# Designing a nanobody against serine/threonine-protein kinase pim-3-like

The target, from Passeriformes: MERAECCRDLWHLLEAGGFLPEPVARGLFRQVLQAVRHCTSRGVLHRDIKAENVLVDLATGDVKLIDFGCGTILQDTFYTTMAGTREYYPPEWILFGCYHGQPATIWSLGILLHHLVCGHLPFRTREDIVRGQLFFPPRVSQGGDRKKATVIPASMNNSPQGFPPFG

The starting nanobody, numbered sequentially: QVQLQESGGGLVQAGGSLRLSCAASGSSSSLDFSGWYRQAPGKEREFVAAIDNTGSTNYADSVKGRFTISRDNAKNTVYLQMNSLKPEDTAVYYCAVLRLGGGNTLYWGQGTQVTVSS

Predicted starting complex, target first:
């Protein structure tokens, strides 16, 4: 309550600036990783990690995960029910109707990192997710805050007789 | 990288059984998710069954109770045991494998024909 006026979620920060300089994005992302590790240590799977659910204290730069409304108990077996945000869905959910908690979380973190560094989500449709591979811009030499997003076309390590597109 | 070879398809009478195999080669990494899709003539492909590296399974409603997916990790092979076959099970069956990590990689087999005659 008393902290809401000093805080903004990462989505609004991205909206204001378009994208974050790579050193800033990586620093915030490291804190998100720490928050996720904390959730895992407490047996919690968040299931909706995205820019809107990462709160930044503008005075301190501290990060918190918020909105555990999609969360569930972490388990060793796969899940057959999905929650969260479609653009962050892992390809195993789209293909097989199931996912493991940690690999799905790692996928969603990859989506978030792309959003922070490139200023936009990497995939729009379920077909994009299945066909796509996350690529991150090459690391700029230390000391530079120049950012060049290198977009490598999505490719899949499929044979030419791969499965036709969904739809 | 990974190549998938399906086998075990063929012609069978309704009520019969077939066992499909999907052998993966060319990878030292574990196969995290494996499954089967099928496509009947003039229809869209559809999900049939999936299994992960722990043995947990998921099935389409249309095949529950009749089909069983399993895997042999030592052979990198996934099996689909199809019992109580019906003419509507006639389709080309495709093996699919998803290897997680490094941006995830999806592999498809070339398909094997299953024909169920009445």
């Amino acid at each position: 309550m008393e902290r809401a006026e000093c805080c903004r979620d990462l989505w609004h920060l991205l909206e204001a600036g378009g994208f974050l300089p790579e050193p800033v994005a990586r620093g915030l992302f490291r804190q998100v990783l720490q928050a996720v590790r904390h959730c895992t240590s407490r047996g919690v799977l968040h299931r909706d990690i995205k820019a809107e659910n990462v709160l930044v204290d503008l005075a301190t730069g501290d990060v918190k995960l918020i909105d555990f409304g999609c969360g569930t108990i972490l388990q060793d077996t796969f899940y057959t029910t999905m929650a969260g945000t479609r653009e962050y869905y892992p390809p195993e959910w789209i293909l097989f109707g199931c996912y493991h908690g940690q690999p799905a979380t790692i996928w969603s973190l990859g989506i978030l990192l792309h959003h922070l560094v490139c200023g936009h989500l990497p995939f729009r449709t379920r077909e994009d997710i299945v066909r796509g591979q996350l690529f991150f811009p090459p690391r700029v030499s230390q000391g530079g805050d120049r950012k060049k997003a290198t977009v490598i076309p999505a490719s899949m390590n499929n044979s030419p007789q791969g499965f036709p597109p969904f739809g | 990288q990974v190549q998938l070879q399906e086998s075990g398809g063929g012609l069978v009478q309704a009520g019969g059984s077939l066992r499909l195999s999907c052998a993966a080669s060319g990878s030292s990494s574990s196969l995290d998710f494996s499954g089967w899709y099928r496509q009947a003539p003039g229809k869209e492909r559809e999900f049939v069954a999936a299994i992960d590296n722990t043995g947990s399974t998921n099935y389409a409603d249309s095949v529950k109770g009749r089909f069983t997916i399993s895997r042999d990790n030592a052979k990198n092979t996934v099996y689909l045991q199809m019992n109580s076959l019906k003419p509507e099970d006639t389709a080309v069956y495709y093996c699919a494998v998803l290897r997680l990590g490094g941006g995830n990689t999806l592999y498809w087999g070339q398909g094997t024909q299953v024909t169920v005659s009445s």

The structures and binding effects described here, however plausible, are computed rather than measured.

## Variant 1

How do the nanobody replacements Phe33Lys, Asp52Val and Ala96Leu affect binding? Very unfavourably: predicted binding suffers greatly.

Originally, Phe33 (CDR1) and Ala96 (CDR3) both touch target Phe96, while Asp52 (CDR2) hydrogen-bonds to target His100. The variant cannot be placed reliably, perhaps because added charge and bulk disturb the fit around that phenylalanine.

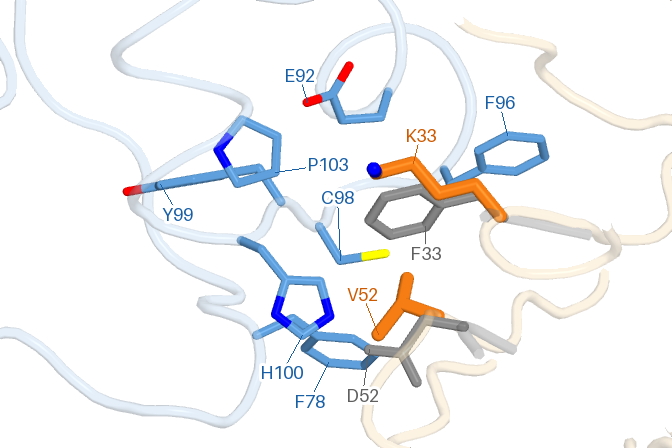
Phe33Lys and Asp52Val are overlaid on the earlier pose, with old side chains gray, new ones orange, and target residues, including Phe96 and His100, blue. These views use one predicted model apiece and draw its polar contacts as dashes; some don't hold up in repeat predictions, and the text doesn't count them.

## Variant 2

Are Leu100His, Thr105Leu and Leu106Tyr, all in CDR3, tolerated without loss of affinity? No, predicted affinity falls.

Leu100 originally rests against target Glu92 and Pro103, and Leu106 against target Leu95. The new contacts are uncertain, but these surfaces may prefer leucines to polar rings.

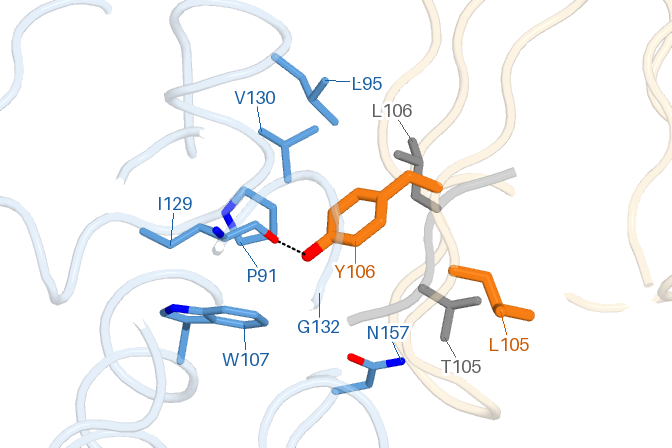
Leu106Tyr and Thr105Leu appear with target Pro91, Leu95 and Trp107.

## Variant 3

Do Asn58Arg, Gly102Pro and Asn104Arg improve binding? Yes, an improvement is predicted, and this variant becomes the current lead.

In CDR3, Arg104 keeps the contacts with target Pro91 and Trp107, adding a salt bridge to target Glu92 and a hydrogen bond to the target's Pro103 backbone. Arg58 (CDR2) preserves backbone hydrogen bonds, and Pro102 only grazes the target. The charge pairing plausibly helps, though the pose also shifts.

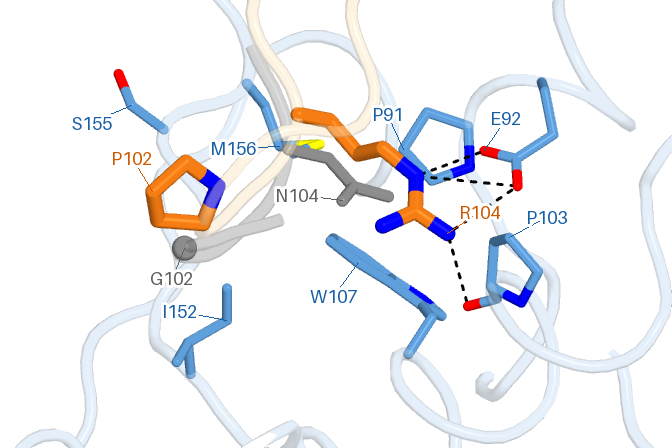
Asn104Arg and Gly102Pro appear with target Glu92, Pro103 and Trp107.

## Variant 4

What effect do Ser56His, Arg99Asp and Thr105Arg have? An unfavourable one: modelled binding suffers.

His56 (CDR2) reaches target Thr77 as well as Phe78, and Arg105 meets target Asn157, but the binder's Leu98 loses target Leu95. Position 99 (CDR3) has no stable contact before or after, so any effect there is probably indirect.

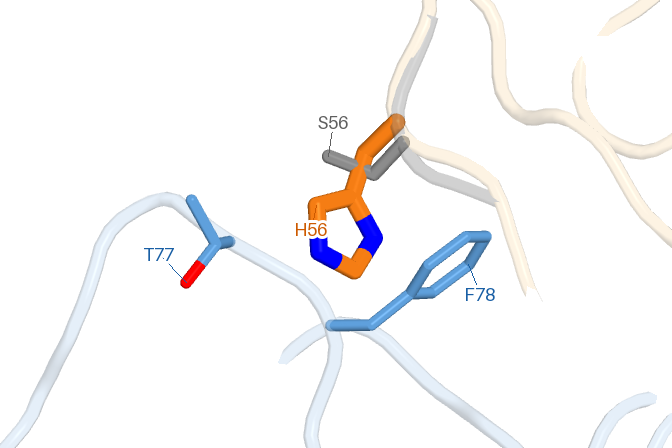
Ser56His appears with target Thr77 and Phe78.

## Variant 5

Are Phe33Ile, Ser56His and Thr105Arg tolerated? Yes, predicted affinity even improves, and all three are carried forward.

Ile33 gives up target Tyr99 but keeps Glu92, Phe96, Cys98 and His100. As the pose shifts, the binder's Leu31 gains target His100 and its Leu100 gains target Glu92. Variant 4 shares the other two replacements, so the difference lies in gaining Ile33, keeping Arg99, or both.

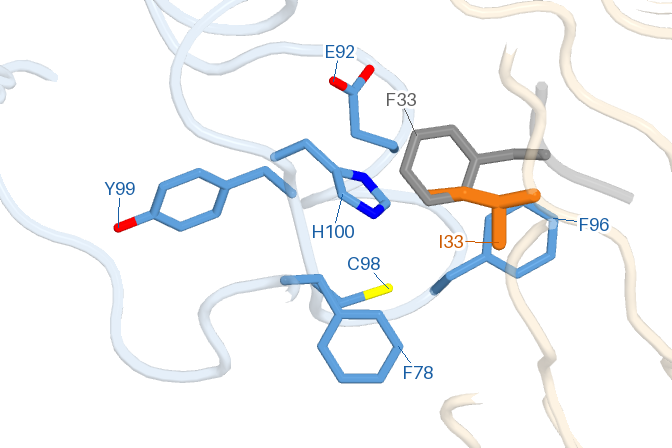
Phe33Ile appears with target Glu92, Phe96, Cys98 and His100.

## Variant 6

Do Gly35Asp, Arg104Lys and Arg105Asp represent an improvement? No, a large regression is predicted.

No dependable pose emerges. Gly35 (CDR1) lies just against target Phe96, probably a poor place for a carboxylate. Lysine keeps Arg104's charge but may not reproduce its hydrogen bonding.

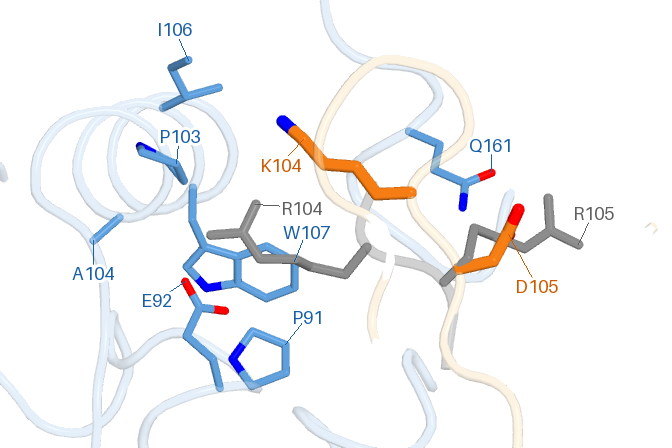
Arg104Lys and Arg105Asp are overlaid on the earlier pose with target Glu92, Trp107 and Gln161.

## Variant 7

How do Leu31Val, Arg58Asn and Leu100Tyr affect binding? Predicted binding is about the same, and the current lead stays.

Tyr100 adds a hydrogen bond to target His100, while Val31 (CDR1) and Ile33 lose touch with that histidine. Asn58 bonds to the backbone of target Phe96, as arginine does, and also of Gly97. Gains and losses may cancel in the shifted pose.

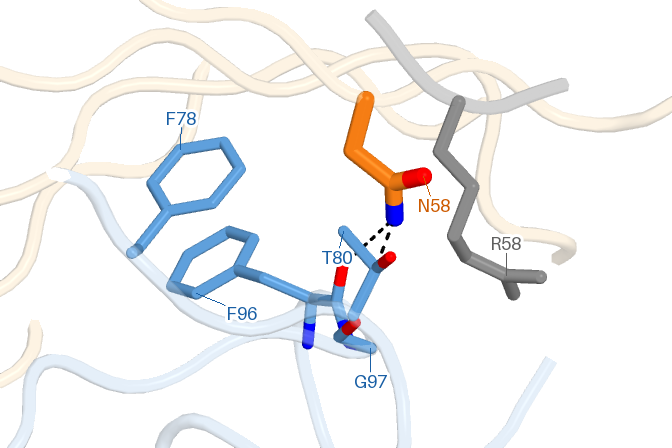
Arg58Asn appears with target Phe78, Thr80, Phe96 and Gly97.

## Variant 8

Are Asp52Tyr, His56Tyr and Arg104Asn tolerated? No, expected affinity drops sharply.

The variant's placement is uncertain. Asparagine cannot form Arg104's salt bridge to target Glu92, and two tyrosines may crowd target Phe78, which both Asp52 and His56 touch in the current lead.

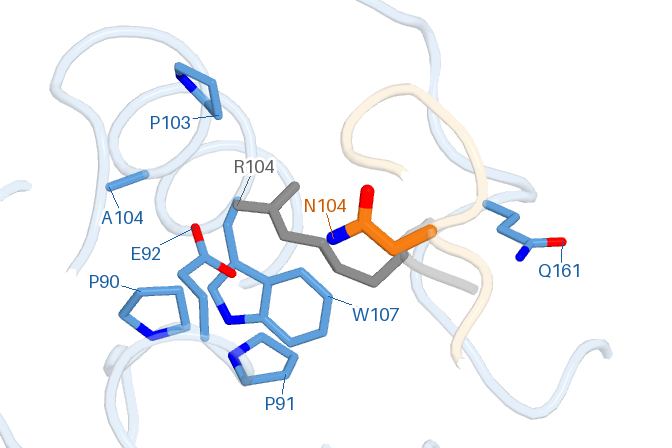
Arg104Asn is overlaid on the earlier pose with target Glu92, Pro103 and Trp107.

## Variant 9

Do His56Leu and Arg104Tyr improve binding? No, modelled binding is far worse.

Leu56 still touches target Thr77 and Phe78. Tyr104 keeps arginine's neighbours and hydrogen-bonds to target Glu92, but the salt bridge is gone. This suggests that charge matters here, although the loss of His56 may contribute.

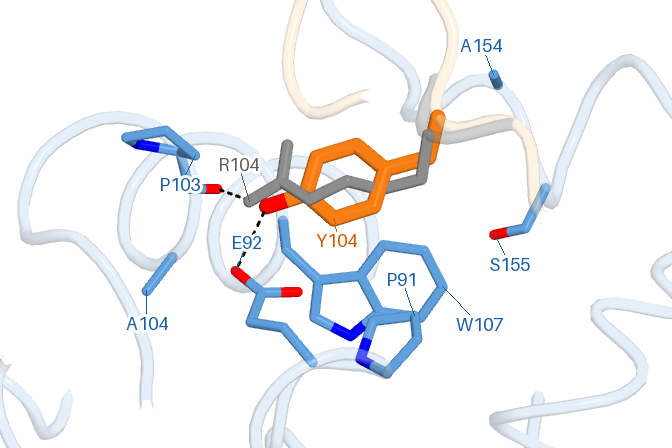
Arg104Tyr appears with target Glu92, Pro103 and Trp107, the old binder overlaid on the new pose.

## Variant 10

What do Leu31Ala, Ile33Leu and Leu100Glu do to binding? They are predicted to weaken it.

Leu33 keeps isoleucine's partners, while Ala31 loses target His100. The binder's Glu100 hydrogen-bonds to that histidine but sits close to target Glu92, and Arg104 loses its salt bridge and backbone bond. Repulsion between the glutamates is a likely cause.

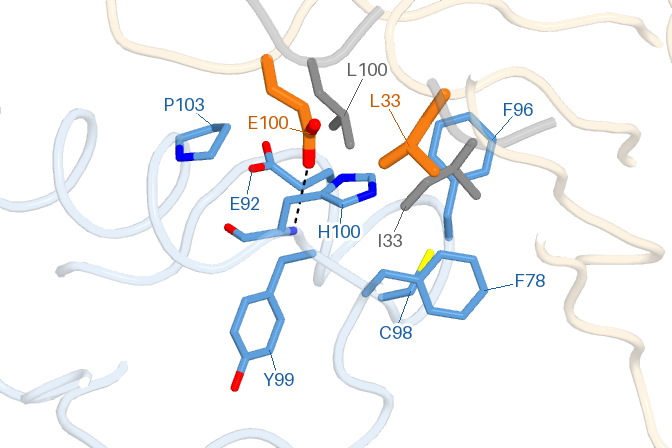
Ile33Leu and Leu100Glu appear with target Glu92, Phe96 and His100.

## Variant 11

Is affinity preserved with Leu31Asn, Asp52Phe and Leu106Asp? No, a large loss is predicted.

The variant finds no convincing pose. Phenylalanine cannot replace Asp52's hydrogen bond to target His100, and Asp106 would put a charge where leucine meets the hydrophobic target Leu95.

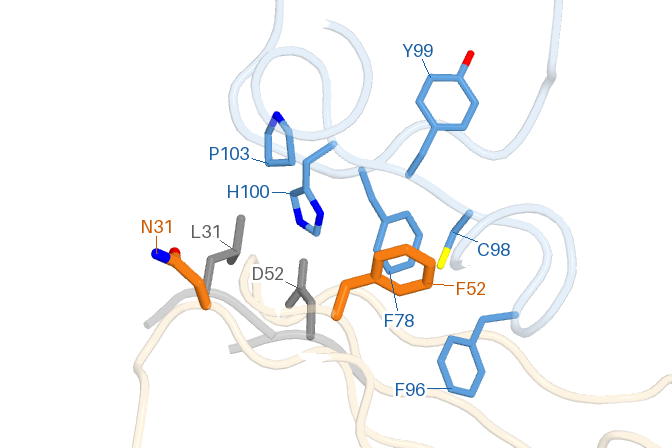
Asp52Phe and Leu31Asn are overlaid on the earlier pose with target Phe78 and His100.

## Variant 12

Are Ile33Val, Thr57Leu and Leu98Lys an improvement? No, computed binding regresses badly.

In the current lead, Thr57 (CDR2) only brushes the target, whereas Leu98 (CDR3) nestles among target Pro91, Glu92, Leu95 and Phe96. The new contacts are unresolved, but burying lysine in this largely nonpolar patch may be costly.

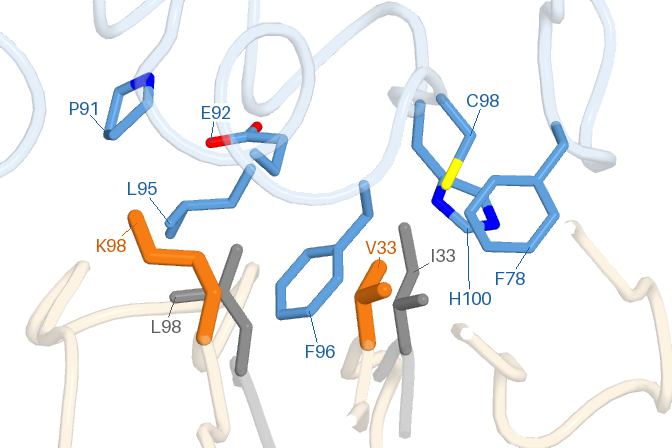
Ile33Val and Leu98Lys appear with target Pro91, Glu92, Leu95 and Phe96.

## Variant 13

How does binding respond to Asp52Met, His56Tyr and Pro102Phe? It is predicted to suffer severely.

Met52 touches target Phe78 and Cys98 but loses the hydrogen bond to target His100. Tyr56 loses target Thr77, and Phe102, like proline, only skims the surface. The extra bulk apparently fails to repay the lost contacts.

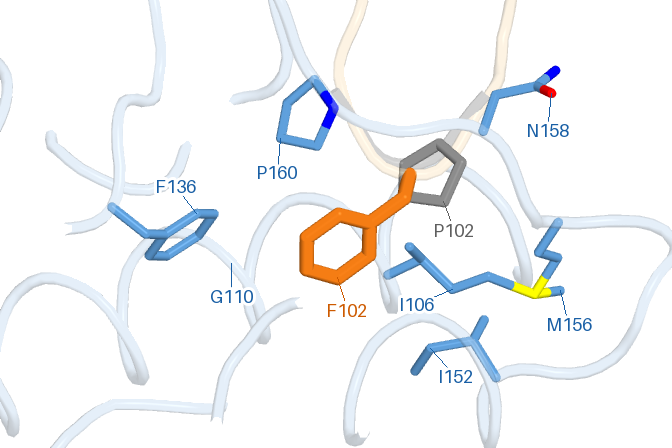
Pro102Phe appears with target Ile106 and Ile152, the old binder overlaid on the new pose.

## Variant 14

Are Ser34Arg and Asn53Thr tolerated? Yes, expected affinity even rises, and both join the current lead.

Neither position 34 (CDR1) nor 53 (CDR2) holds a stable target contact before or after. The pose shifts and Leu31 trades target His100 for Pro103, but the contacts do not explain the gain.

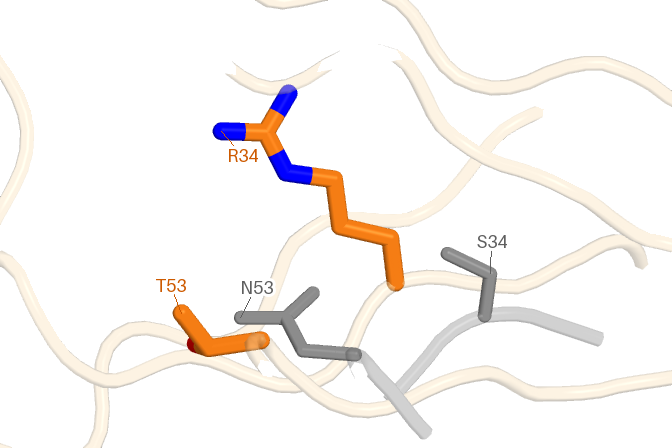
Ser34Arg and Asn53Thr appear with no target residue near enough to draw.

## Variant 15

Do Ser30Arg, Leu31Asn and Arg58Tyr improve binding? No, the prediction is a steep regression.

Ser30 (CDR1) has no lasting contact, Leu31 meets target Pro103, and Arg58 lies along target Phe78, Thr80 and Gly97 while bonding to the Phe96 backbone. Tyrosine may miss this bond, which asparagine and arginine both make, though no trustworthy pose shows it.

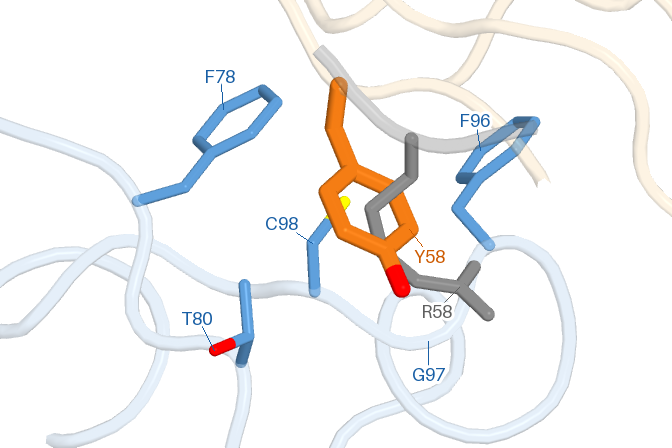
Arg58Tyr appears with target Phe78, Thr80, Phe96 and Gly97.

## Variant 16

What is the effect of Leu31Trp, Asp52Asn and Leu106Pro? Strongly unfavourable: modelled binding is much weaker.

Trp31 adds target His100, Asn52 keeps the hydrogen bond to it, and Pro106 touches target Val130 as well as Leu95. These contacts leave the loss unexplained, though a missing charge or backbone strain from proline could contribute.

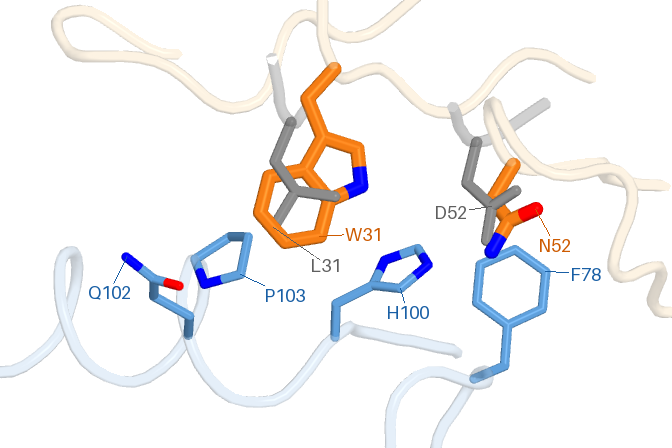
Asp52Asn and Leu31Trp appear with target Phe78, His100 and Pro103.

## Variant 17

Are Ile33Val, Gly35Thr and Leu100Val tolerated? No, predicted affinity falls steeply.

The binder cannot be positioned with confidence. Shorter valines may leave gaps where Ile33 meets target Phe96 and Leu100 meets target Pro103, while threonine may crowd the space that glycine leaves open.

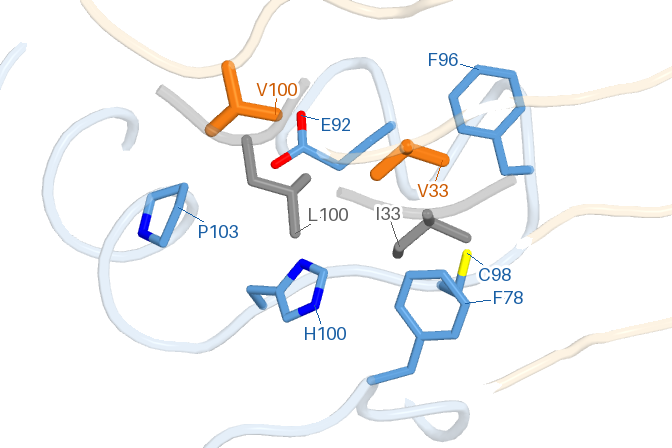
Ile33Val and Leu100Val appear with target Glu92, Phe96 and Pro103.

## What the predictions favour

The best design is variant 14: QVQLQESGGGLVQAGGSLRLSCAASGSSSSLDIRGWYRQAPGKEREFVAAIDTTGHTRYADSVKGRFTISRDNAKNTVYLQMNSLKPEDTAVYYCAVLRLGPGRRLYWGQGTQVTVSS

It carries Phe33Ile, Ser34Arg, Asn53Thr, Ser56His, Asn58Arg, Gly102Pro, Asn104Arg and Thr105Arg. Its interface is modelled with confidence, and its predicted binding is far better than that of the starting nanobody.

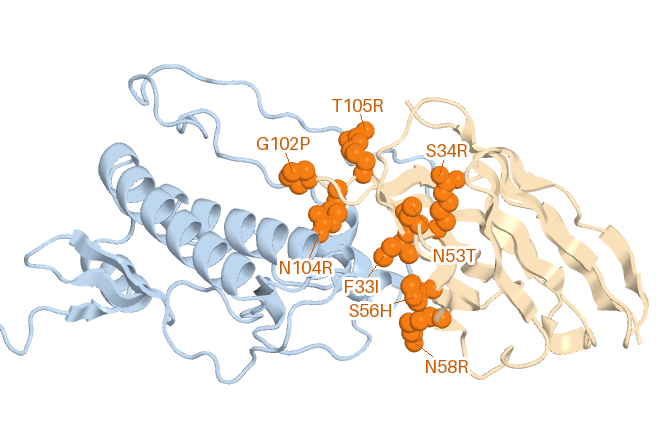
The final complex shows the target in pale blue and the binder in pale orange, with changed side chains as orange spheres.

The predictions favour nonpolar cover for target Leu95 and Phe96, supplied by the binder's Ile33, Ala50, Ala96, Leu98 and Leu106, with framework Tyr37 and Phe47. Around this core they favour Arg104 paired with target Glu92, Asp52 bonded to target His100, His56 beside target Phe78, and arginine or asparagine at 58 to reach the target backbone.

Because the replacements come in groups, each single-position preference is an inference. With that caution, the predictions argue against charged residues in the binder's nonpolar core, an acid facing target Glu92, bulky hydrophobic residues at 52, valine at 33, and replacing Gly35 or Arg104.